# Designing a nanobody against a Sphingomonas protein

The target is a regulator of ribonuclease activity B domain-containing protein from Sphingomonas.

Target sequence, possibly a single domain: MTVSGADRSVLSQLKEHGDHPAVPRPVMHFFYGDRAELYDVAERLERPGWQEVELARGADDFRLVATKITDLLDNSVSEMMADVEQALSGLNVTYDGWETSIEKPN

Starting nanobody, numbered sequentially like the target: QVQLVESGGGLVQAGGSLRLSCAASGYIDDLRSMGWFRQAPGKEREGVAAMTLRHDVTLYADSVKGRFTISRDKGKNTVYLQMDSLKPEDTATYYCAASPFWLNDDNIDHWGQGTQVTVSS

Predicted structure:
Amino acid sequence: MTVSGADRSVLSQLKEHGDHPAVPRPVMHFFYGDRAELYDVAERLERPGWQEVELARGADDFRLVATKITDLLDNSVSEMMADVEQALSGLNVTYDGWETSIEKPN
Amino acid sequence: QVQLVESGGGLVQAGGSLRLSCAASGYIDDLRSMGWFRQAPGKEREGVAAMTLRHDVTLYADSVKGRFTISRDKGKNTVYLQMDSLKPEDTATYYCAASPFWLNDDNIDHWGQGTQVTVSS
């Protein structure tokens, strides 16, 4: 599985701002939908590397934030996104991307 | 170019409340997070609270959880820190911070000039 063009663009922006992709960091993923389906996403993401999940009520729907601790090397990004795609399969849940920090070595 | 202007600091007795504001202006379309750091005399600067601007996810230092609340106005790039149940150890200069990425100590692109908060016993 290859890194998507959208994910490649984010990775390039991180590198331009000094990120070192081999450094593990928390990566937050954002999901919107009804509560029952978001619980299904959270359950499907009970896999290695995925940590804190937070469910919050919004105006019209719910938001799930799921965090994976990972480096941003291409294989790791591909694995992370495959996890997301599997978690979303068959659900009416909107995935709104991921955000992370700039990490420096040492 | 991004400009951050803090306001709302002051002197307050322990147990009191203050509300800090930080208005962001300039080339702000790329900002993804804003937050508050503080520095007491003789201490290192520490994170207090942060939030993402697209998803409104918040994070707090353990020392302020339950007492401080970060929030923002939708449609304006103004972030607030509501500080309740203030303690003398909250005395510090409070700085607004902003970044095109999630805030951590190593990636702060923009800082305000700071506003003083003094909590007397």
């Amino acid at each position: 599985m290859t890194v998507s063009g959208a994910d490649r663009s984010v990775l390039s922006q991180l590198k331009e701002h000094g990120d070192h992709p081999a450094v593990p960091r928390p990566v937050m993923h954002f999901f919107y939908g009804d509560r029952a389906e978001l619980y299904d996403v959270a359950e499907r993401l009970e896999r290695p590397g995925w940590q804190e999940v937070e469910l919050a009520r919004g105006a019209d729907d719910f938001r799930l934030v799921a965090t994976k601790i990972t480096d941003l090397l291409d294989n790791s990004v591909s694995e992370m996104m495959a996890d997301v795609e599997q978690a979303l399969s068959g659900l009416n849940v909107t995935y709104d991307g991921w955000e992370t920090s700039i990490e420096k070595p040492n | 170019q991004v400009q951050l202007v803090e306001s709302g600091g002051g002197l307050v007795q322990a147990g009191g409340s203050l509300r800090l504001s930080c208005a962001a202006s300039g080339y702000i379309d790329d900002l993804r997070s804003m937050g508050w750091f503080r520095q007491a005399p003789g201490k290192e600067r520490e994170g207090v609270a942060a939030m993402t601007l697209r998803h409104d996810v918040t994070l707090y230092a353990d020392s302020v959880k339950g007492r401080f609340t970060i929030s923002r106005d939708k449609g304006k790039n103004t972030v607030y820190l509501q500080m309740d149940s203030l303690k003398p150890e909250d005395t510090a200069t409070y700085y607004c911070a902003a970044s095109p990425f999630w805030l951590n100590d190593d990636n702060i692109d923009h800082w305000g000039q700071g506003t003083q908060v003094t909590v007397s016993s």

All structures and binding changes here are computed, not measured, and reflect how a structure prediction model rates each variant's interface.

## Candidate 1

What happens when the starting nanobody receives D56→G/N104→S?

Computed binding goes down. Originally, D56 in CDR2 has a backbone hydrogen bond with target R63, while N104 in CDR3 hydrogen-bonds to target S101, E103 and the backbone of I102. Glycine adds flexibility and serine shortens the reach, but the model cannot place this variant reliably, and neither replacement can be blamed individually. The starting design remains the current lead.

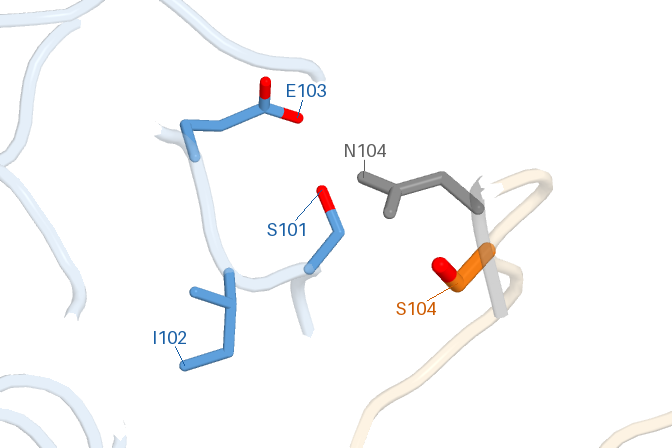
N104→S, overlaid on the earlier pose near target S101, I102 and E103, with the old side chain gray, the new one orange and target residues blue. Here and below, any dashes link polar atoms that lie close in one sampled model; the text counts only contacts that most of the models share.

## Candidate 2

How does W102→M in CDR3 affect the interaction?

The candidate is predicted to bind far better and becomes the current lead. Tryptophan lies against target M28, T100 and S101, with a backbone-to-backbone hydrogen bond to T100. Methionine keeps all of this and also reaches target E99. A slender, flexible side chain probably settles against this surface more easily than a rigid double ring.

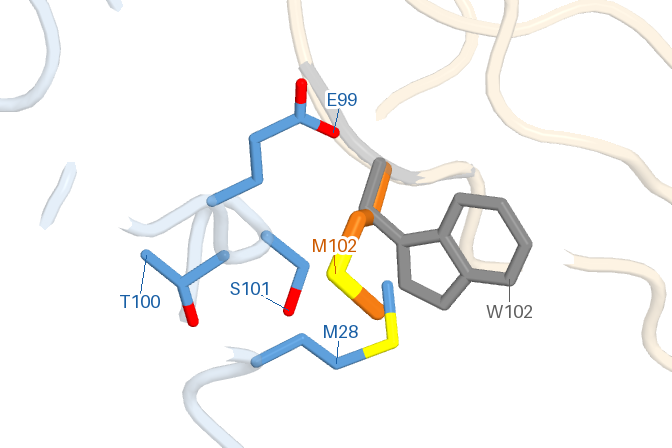
W102→M with target M28, E99, T100 and S101.

## Candidate 3

What does the added hydroxyl of F101→Y do in CDR3?

Computed binding drops sharply, so the current lead keeps F101. Its ring nestles against Q13, L14 and H17 on a target helix and I102 on a target loop. With tyrosine, no dependable binding arrangement emerges. The site may lack either room or a hydrogen-bonding partner for the hydroxyl.

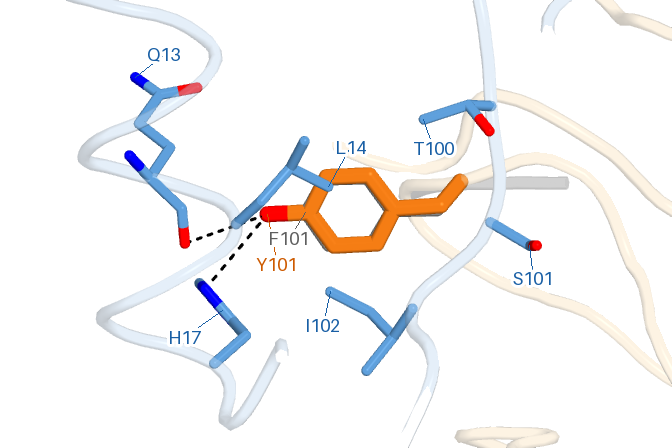
F101→Y with target Q13, L14, H17 and I102.

## Candidate 4

How does the pair R32→I/I108→A fare?

It is predicted to be beneficial, and both replacements enter the current lead. Binder R32, in CDR1, forms a salt bridge with target E99 in the starting design but only grazes it once M102 is present; isoleucine grazes it too. Position 108, in CDR3, makes no consistent target contact before or after. The contacts do not explain the gain, and neither replacement can take sole credit.

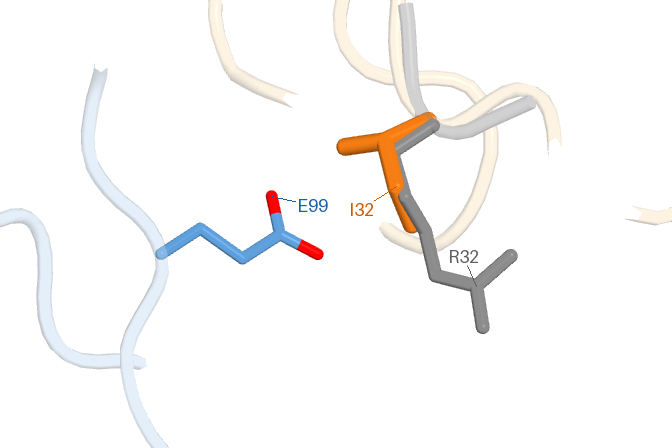
R32→I with target E99.

## Candidate 5

What follows from placing a negative charge in CDR3 with N107→D?

The replacement is predicted to be neutral and is not kept. N107 rests against target I102, whereas aspartate only brushes target K104. Binder N104 also loses its hydrogen bond to target E103. Neither lost contact appears essential, and the nearby lysine brings no evident net benefit.

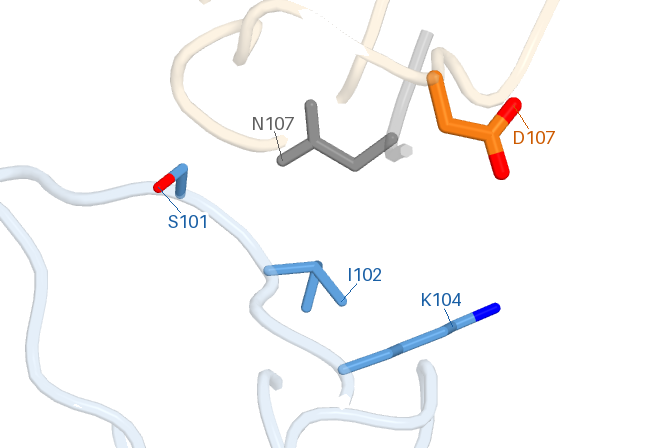
N107→D with target S101, I102 and K104.

## Candidate 6

What is the effect of a small polar side chain in CDR3, F101→S?

This candidate is predicted to bind much worse, leaving the current lead unchanged. The model finds no convincing placement for it. Serine is presumably too short and polar to replace the ring's broad contact with target Q13, L14, H17 and I102.

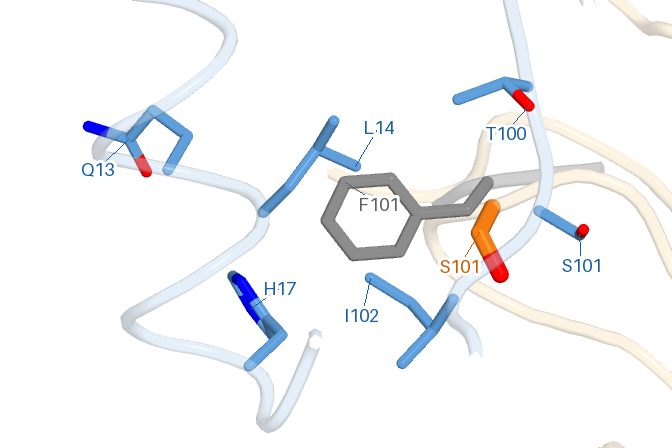
F101→S with target Q13, L14, H17 and I102.

## Candidate 7

How does the target respond to the longer side chain of T52→M in CDR2?

Computed binding goes up, and M52 joins the current lead. Threonine hardly reaches target M28 and E99, while methionine presses against both, plausibly filling spare space over the target's strands.

Other contacts shift too. Binder R54 gains a salt bridge with target E99, binder L59 meets target M28, and binder H55 trades a hydrogen bond with target D96 for one with Y32. Binder M102 loses contact with target E99, as does binder N107 with target I102. The gain may come from this whole rearrangement.

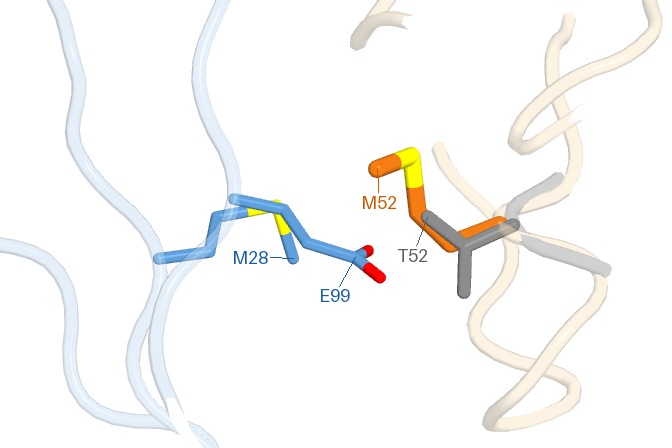
T52→M with target M28 and E99.

## Candidate 8

What happens with F101→I, which keeps this CDR3 position hydrophobic?

The replacement is predicted to be strongly deleterious and is dropped. Phenylalanine's contacts with target Q13, L14, H17 and I102 give way to an uncertain pose. Since tyrosine, serine and isoleucine all fare badly, the site seems to need a flat, nonpolar ring; neither aromaticity nor hydrophobicity alone appears sufficient.

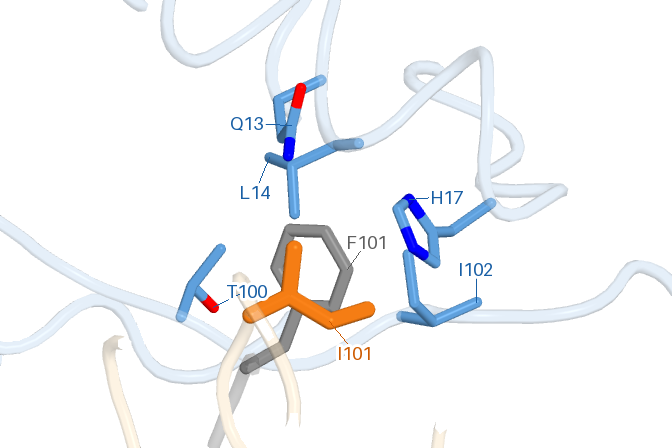
F101→I with target Q13, L14, H17 and I102.

## Candidate 9

Does lengthening an acidic CDR3 side chain through D109→E matter?

Computed binding stays about level, and the current lead retains D109. Both side chains merely skim target H17. The extra carbon creates no firm contact, as might be expected at the edge of an interface.

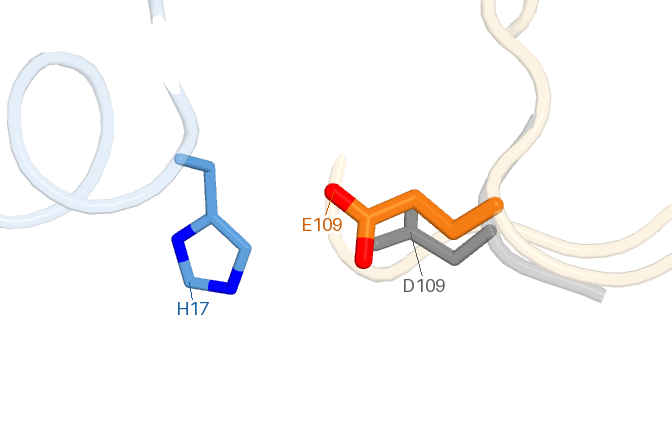
D109→E with target H17.

## Candidate 10

What results from combining V57→R/M102→P?

Computed binding falls steeply, and neither replacement is carried forward. In the current lead, V57 in CDR2 sits against target M28, F30, R63 and V65. M102 in CDR3 touches target P26, M28, T100 and S101 and holds the backbone hydrogen bond to T100.

The variant has no reliable pose, and either replacement could be responsible. Arginine brings bulk and positive charge to a largely nonpolar patch beside target R63. Proline constrains the loop and has no backbone NH to donate a hydrogen bond.

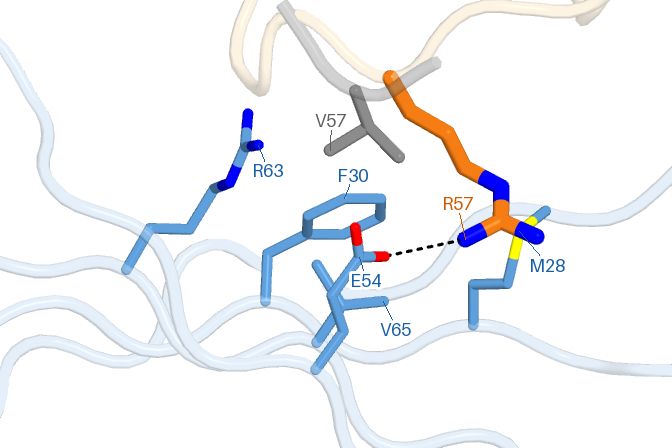
V57→R with target M28, F30, R63 and V65.

## Candidate 11

How does N104→E play out in CDR3?

The nanobody is predicted to bind worse, so the current lead keeps N104. Asparagine touches target S101 and hydrogen-bonds to target E103 and the backbone of I102. Glutamate touches target P26 and S101 and hydrogen-bonds to the latter, while binder F101 also gains contact with that serine. However, both of asparagine's hydrogen bonds disappear, and the new negative charge lies close to target E103. Repulsion is the likely cost.

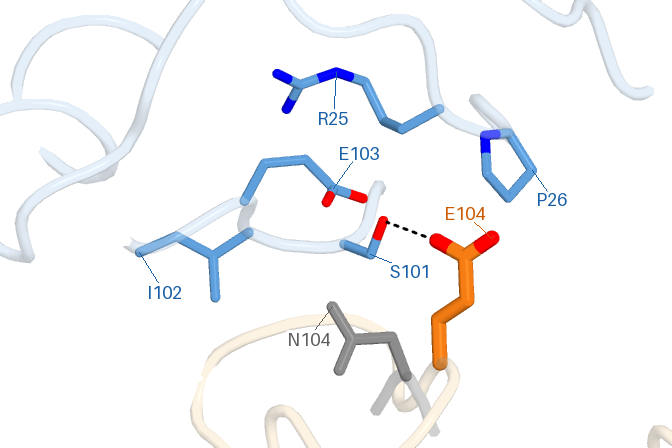
N104→E with target P26, S101, I102 and E103.

## Candidate 12

What happens when M102→W restores the original CDR3 residue in the current lead?

Predicted binding is far worse, and methionine stays. Tryptophan preserves the backbone hydrogen bond to target T100 and contacts with M28 and T100, but gives up target P26 and S101.

Elsewhere, binder V57 loses target R63 and binder L59 loses target M28. New contacts do not compensate: binder M52 with target F30, binder N107 with target I102, and a backbone hydrogen bond between binder D56 and target R63. Methionine thus wins in two backgrounds, which supports the idea that the bulky ring fits awkwardly.

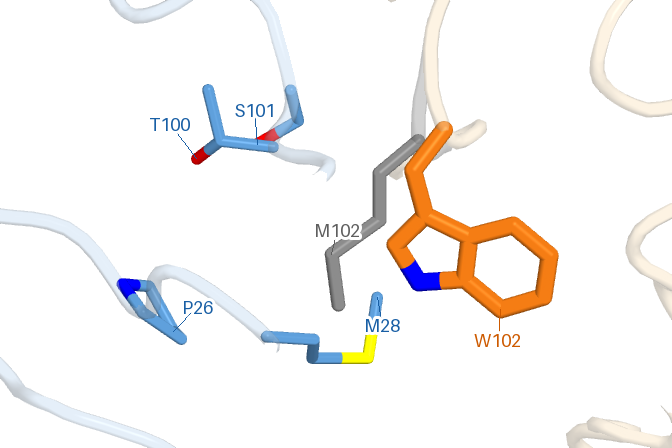
M102→W with target P26, M28, T100 and S101.

## Candidate 13

What comes of changing CDR2 and CDR3 together with D56→P/F101→Y?

The pair is predicted to be highly deleterious, and the current lead stands. Beforehand, D56 has only slight contact with target R63, while F101 lies against target Q13, L14, H17 and I102. Afterward, the model cannot settle on a pose. F101→Y alone causes a large computed loss in candidate 3 and could account for this one, so proline's effect remains unknown.

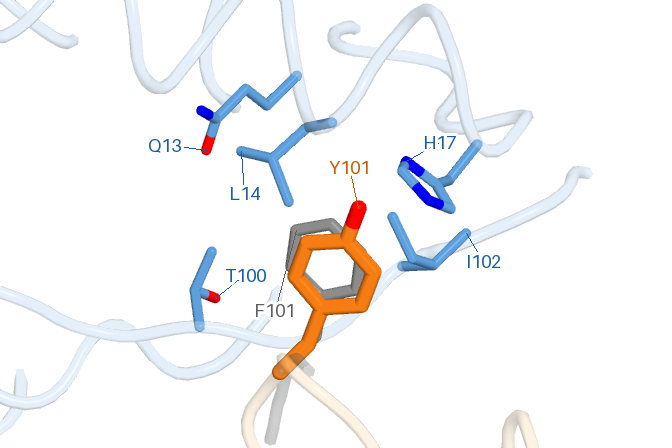
F101→Y, overlaid on the earlier pose near target Q13, L14, H17 and I102.

## Candidate 14

What does exchanging a charge for a ring, R54→Y, do in CDR2?

Computed binding goes down by a wide margin, and the replacement is discarded. R54 forms a salt bridge with target E99, whereas tyrosine finds no lasting target contact. Binder N104 gains a hydrogen bond to target S101 and binder N107 meets target I102, but these apparently cannot make up for the lost charge pair.

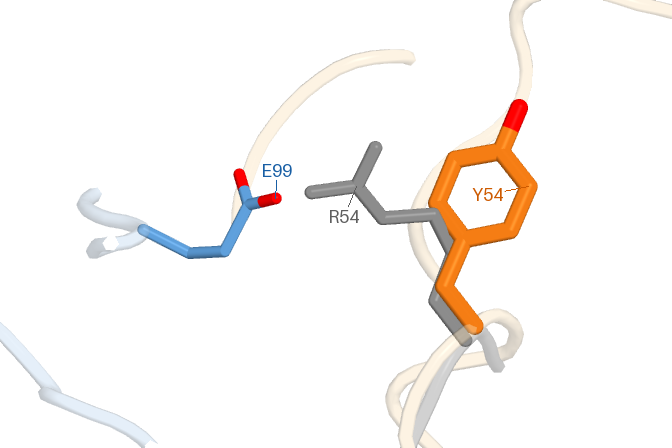
R54→Y with target E99.

## Candidate 15

How does a smaller side chain fare at the same position, with R54→T?

It is predicted to bind worse, though the loss is smaller than with tyrosine, and the current lead keeps R54. Threonine scarcely touches target E99, and binder M52 loses contact with target M28. Binder H55 gives up its hydrogen bond to target Y32 and its packing against D96, hydrogen-bonding to D96 instead. Binder D56 gains a backbone hydrogen bond with target R63.

Both uncharged replacements remove the salt bridge, suggesting that this position benefits from a long, positive side chain.

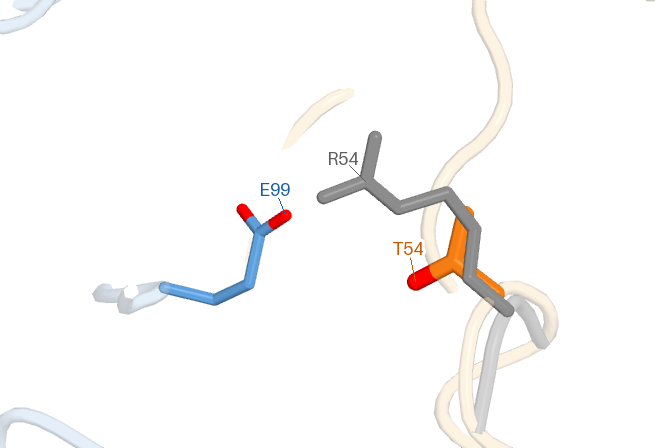
R54→T with target E99.

## Candidate 16

What is the consequence of enlarging a CDR2 ring through H55→Y?

A large drop in computed binding follows, so histidine stays. H55 fits against target F30, Y32 and D96, hydrogen-bonds to Y32 and has a backbone hydrogen bond with target R63. The tyrosine variant cannot be positioned with confidence. Its longer ring may crowd the site or misplace the polar group needed there.

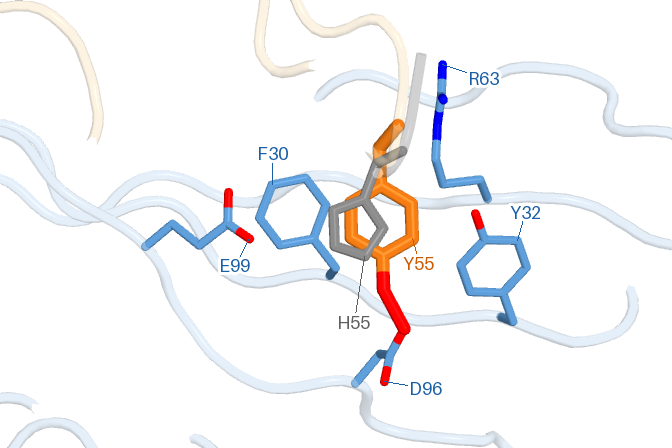
H55→Y with target F30, Y32, R63, D96 and E99.

## Candidate 17

What does N104→S do on its own in CDR3?

Computed binding is essentially unchanged, and the current lead retains asparagine. Serine makes only glancing contact with target S101, I102 and E103, so asparagine's hydrogen bonds seem dispensable. This favors charge repulsion as the explanation for candidate 11. It also casts suspicion on D56→G in candidate 1, although the different backgrounds leave that uncertain.

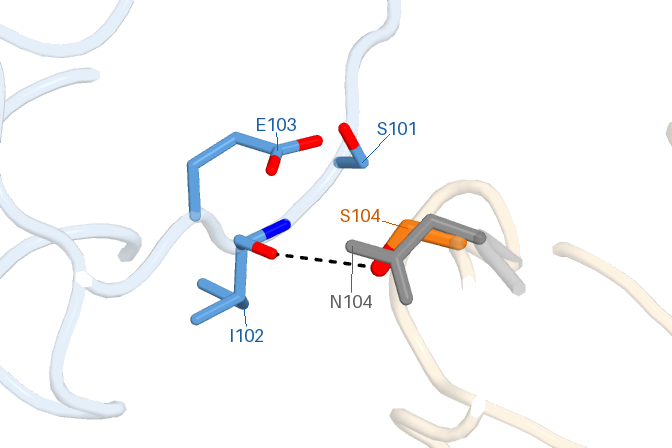
N104→S with target S101, I102 and E103.

## Candidate 18

What is the effect of removing a CDR3 charge with D109→S?

The replacement is predicted to be neutral and is not adopted. Aspartate's faint contact with target H17 disappears, while binder N107 regains contact with target I102. With aspartate, glutamate and serine performing alike, position 109 appears to contribute little.

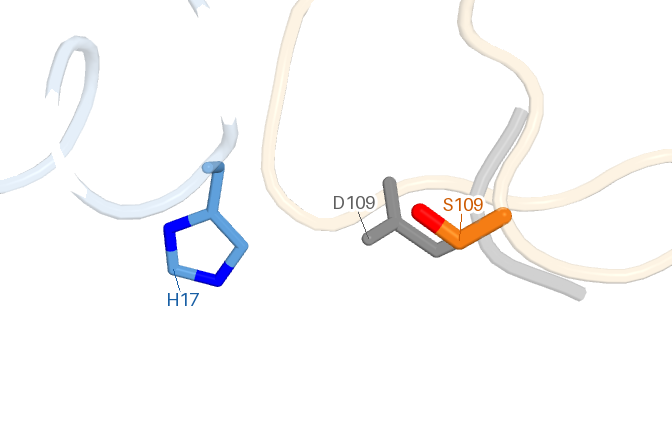
D109→S with target H17.

## What this target wants from a binder

The best design is candidate 7, which carries R32→I/T52→M/W102→M/I108→A. It has a confidently modelled interface and is predicted to bind far better than the starting nanobody.

Its sequence is: QVQLVESGGGLVQAGGSLRLSCAASGYIDDLISMGWFRQAPGKEREGVAAMMLRHDVTLYADSVKGRFTISRDKGKNTVYLQMDSLKPEDTATYYCAASPFMLNDDNADHWGQGTQVTVSS

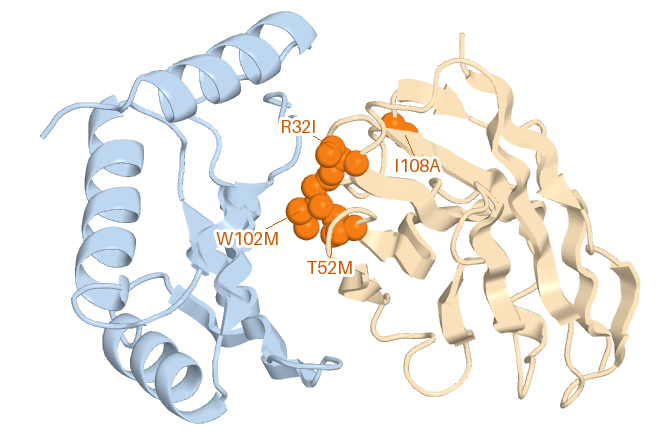
The whole final complex, with the target pale blue, the binder pale orange and side chains that differ from the start shown as orange spheres.

In CDR3, the predictions favor phenylalanine at binder position 101, between the target's helix and I102. They also favor flexible methionine at binder position 102, lying against target P26 and M28 with its backbone bonded to T100.

In CDR2, they favor methionine at 52 to reach target M28 and E99, arginine at 54 to pair with E99, and compact, polar histidine at 55 beside target F30, Y32 and D96. Binder V57 and L59 add nonpolar contact around target M28, though neither is tested alone.

The predictions argue against tyrosine, serine or isoleucine at binder position 101, tryptophan at 102, uncharged residues at 54, tyrosine at 55, and a negative charge at 104 beside target E103. They tolerate serine at 104 and the replacements tried at 107 and 109. Overall, they reward close shape fit and well-matched charge more than side-chain size or extra hydrogen bonds.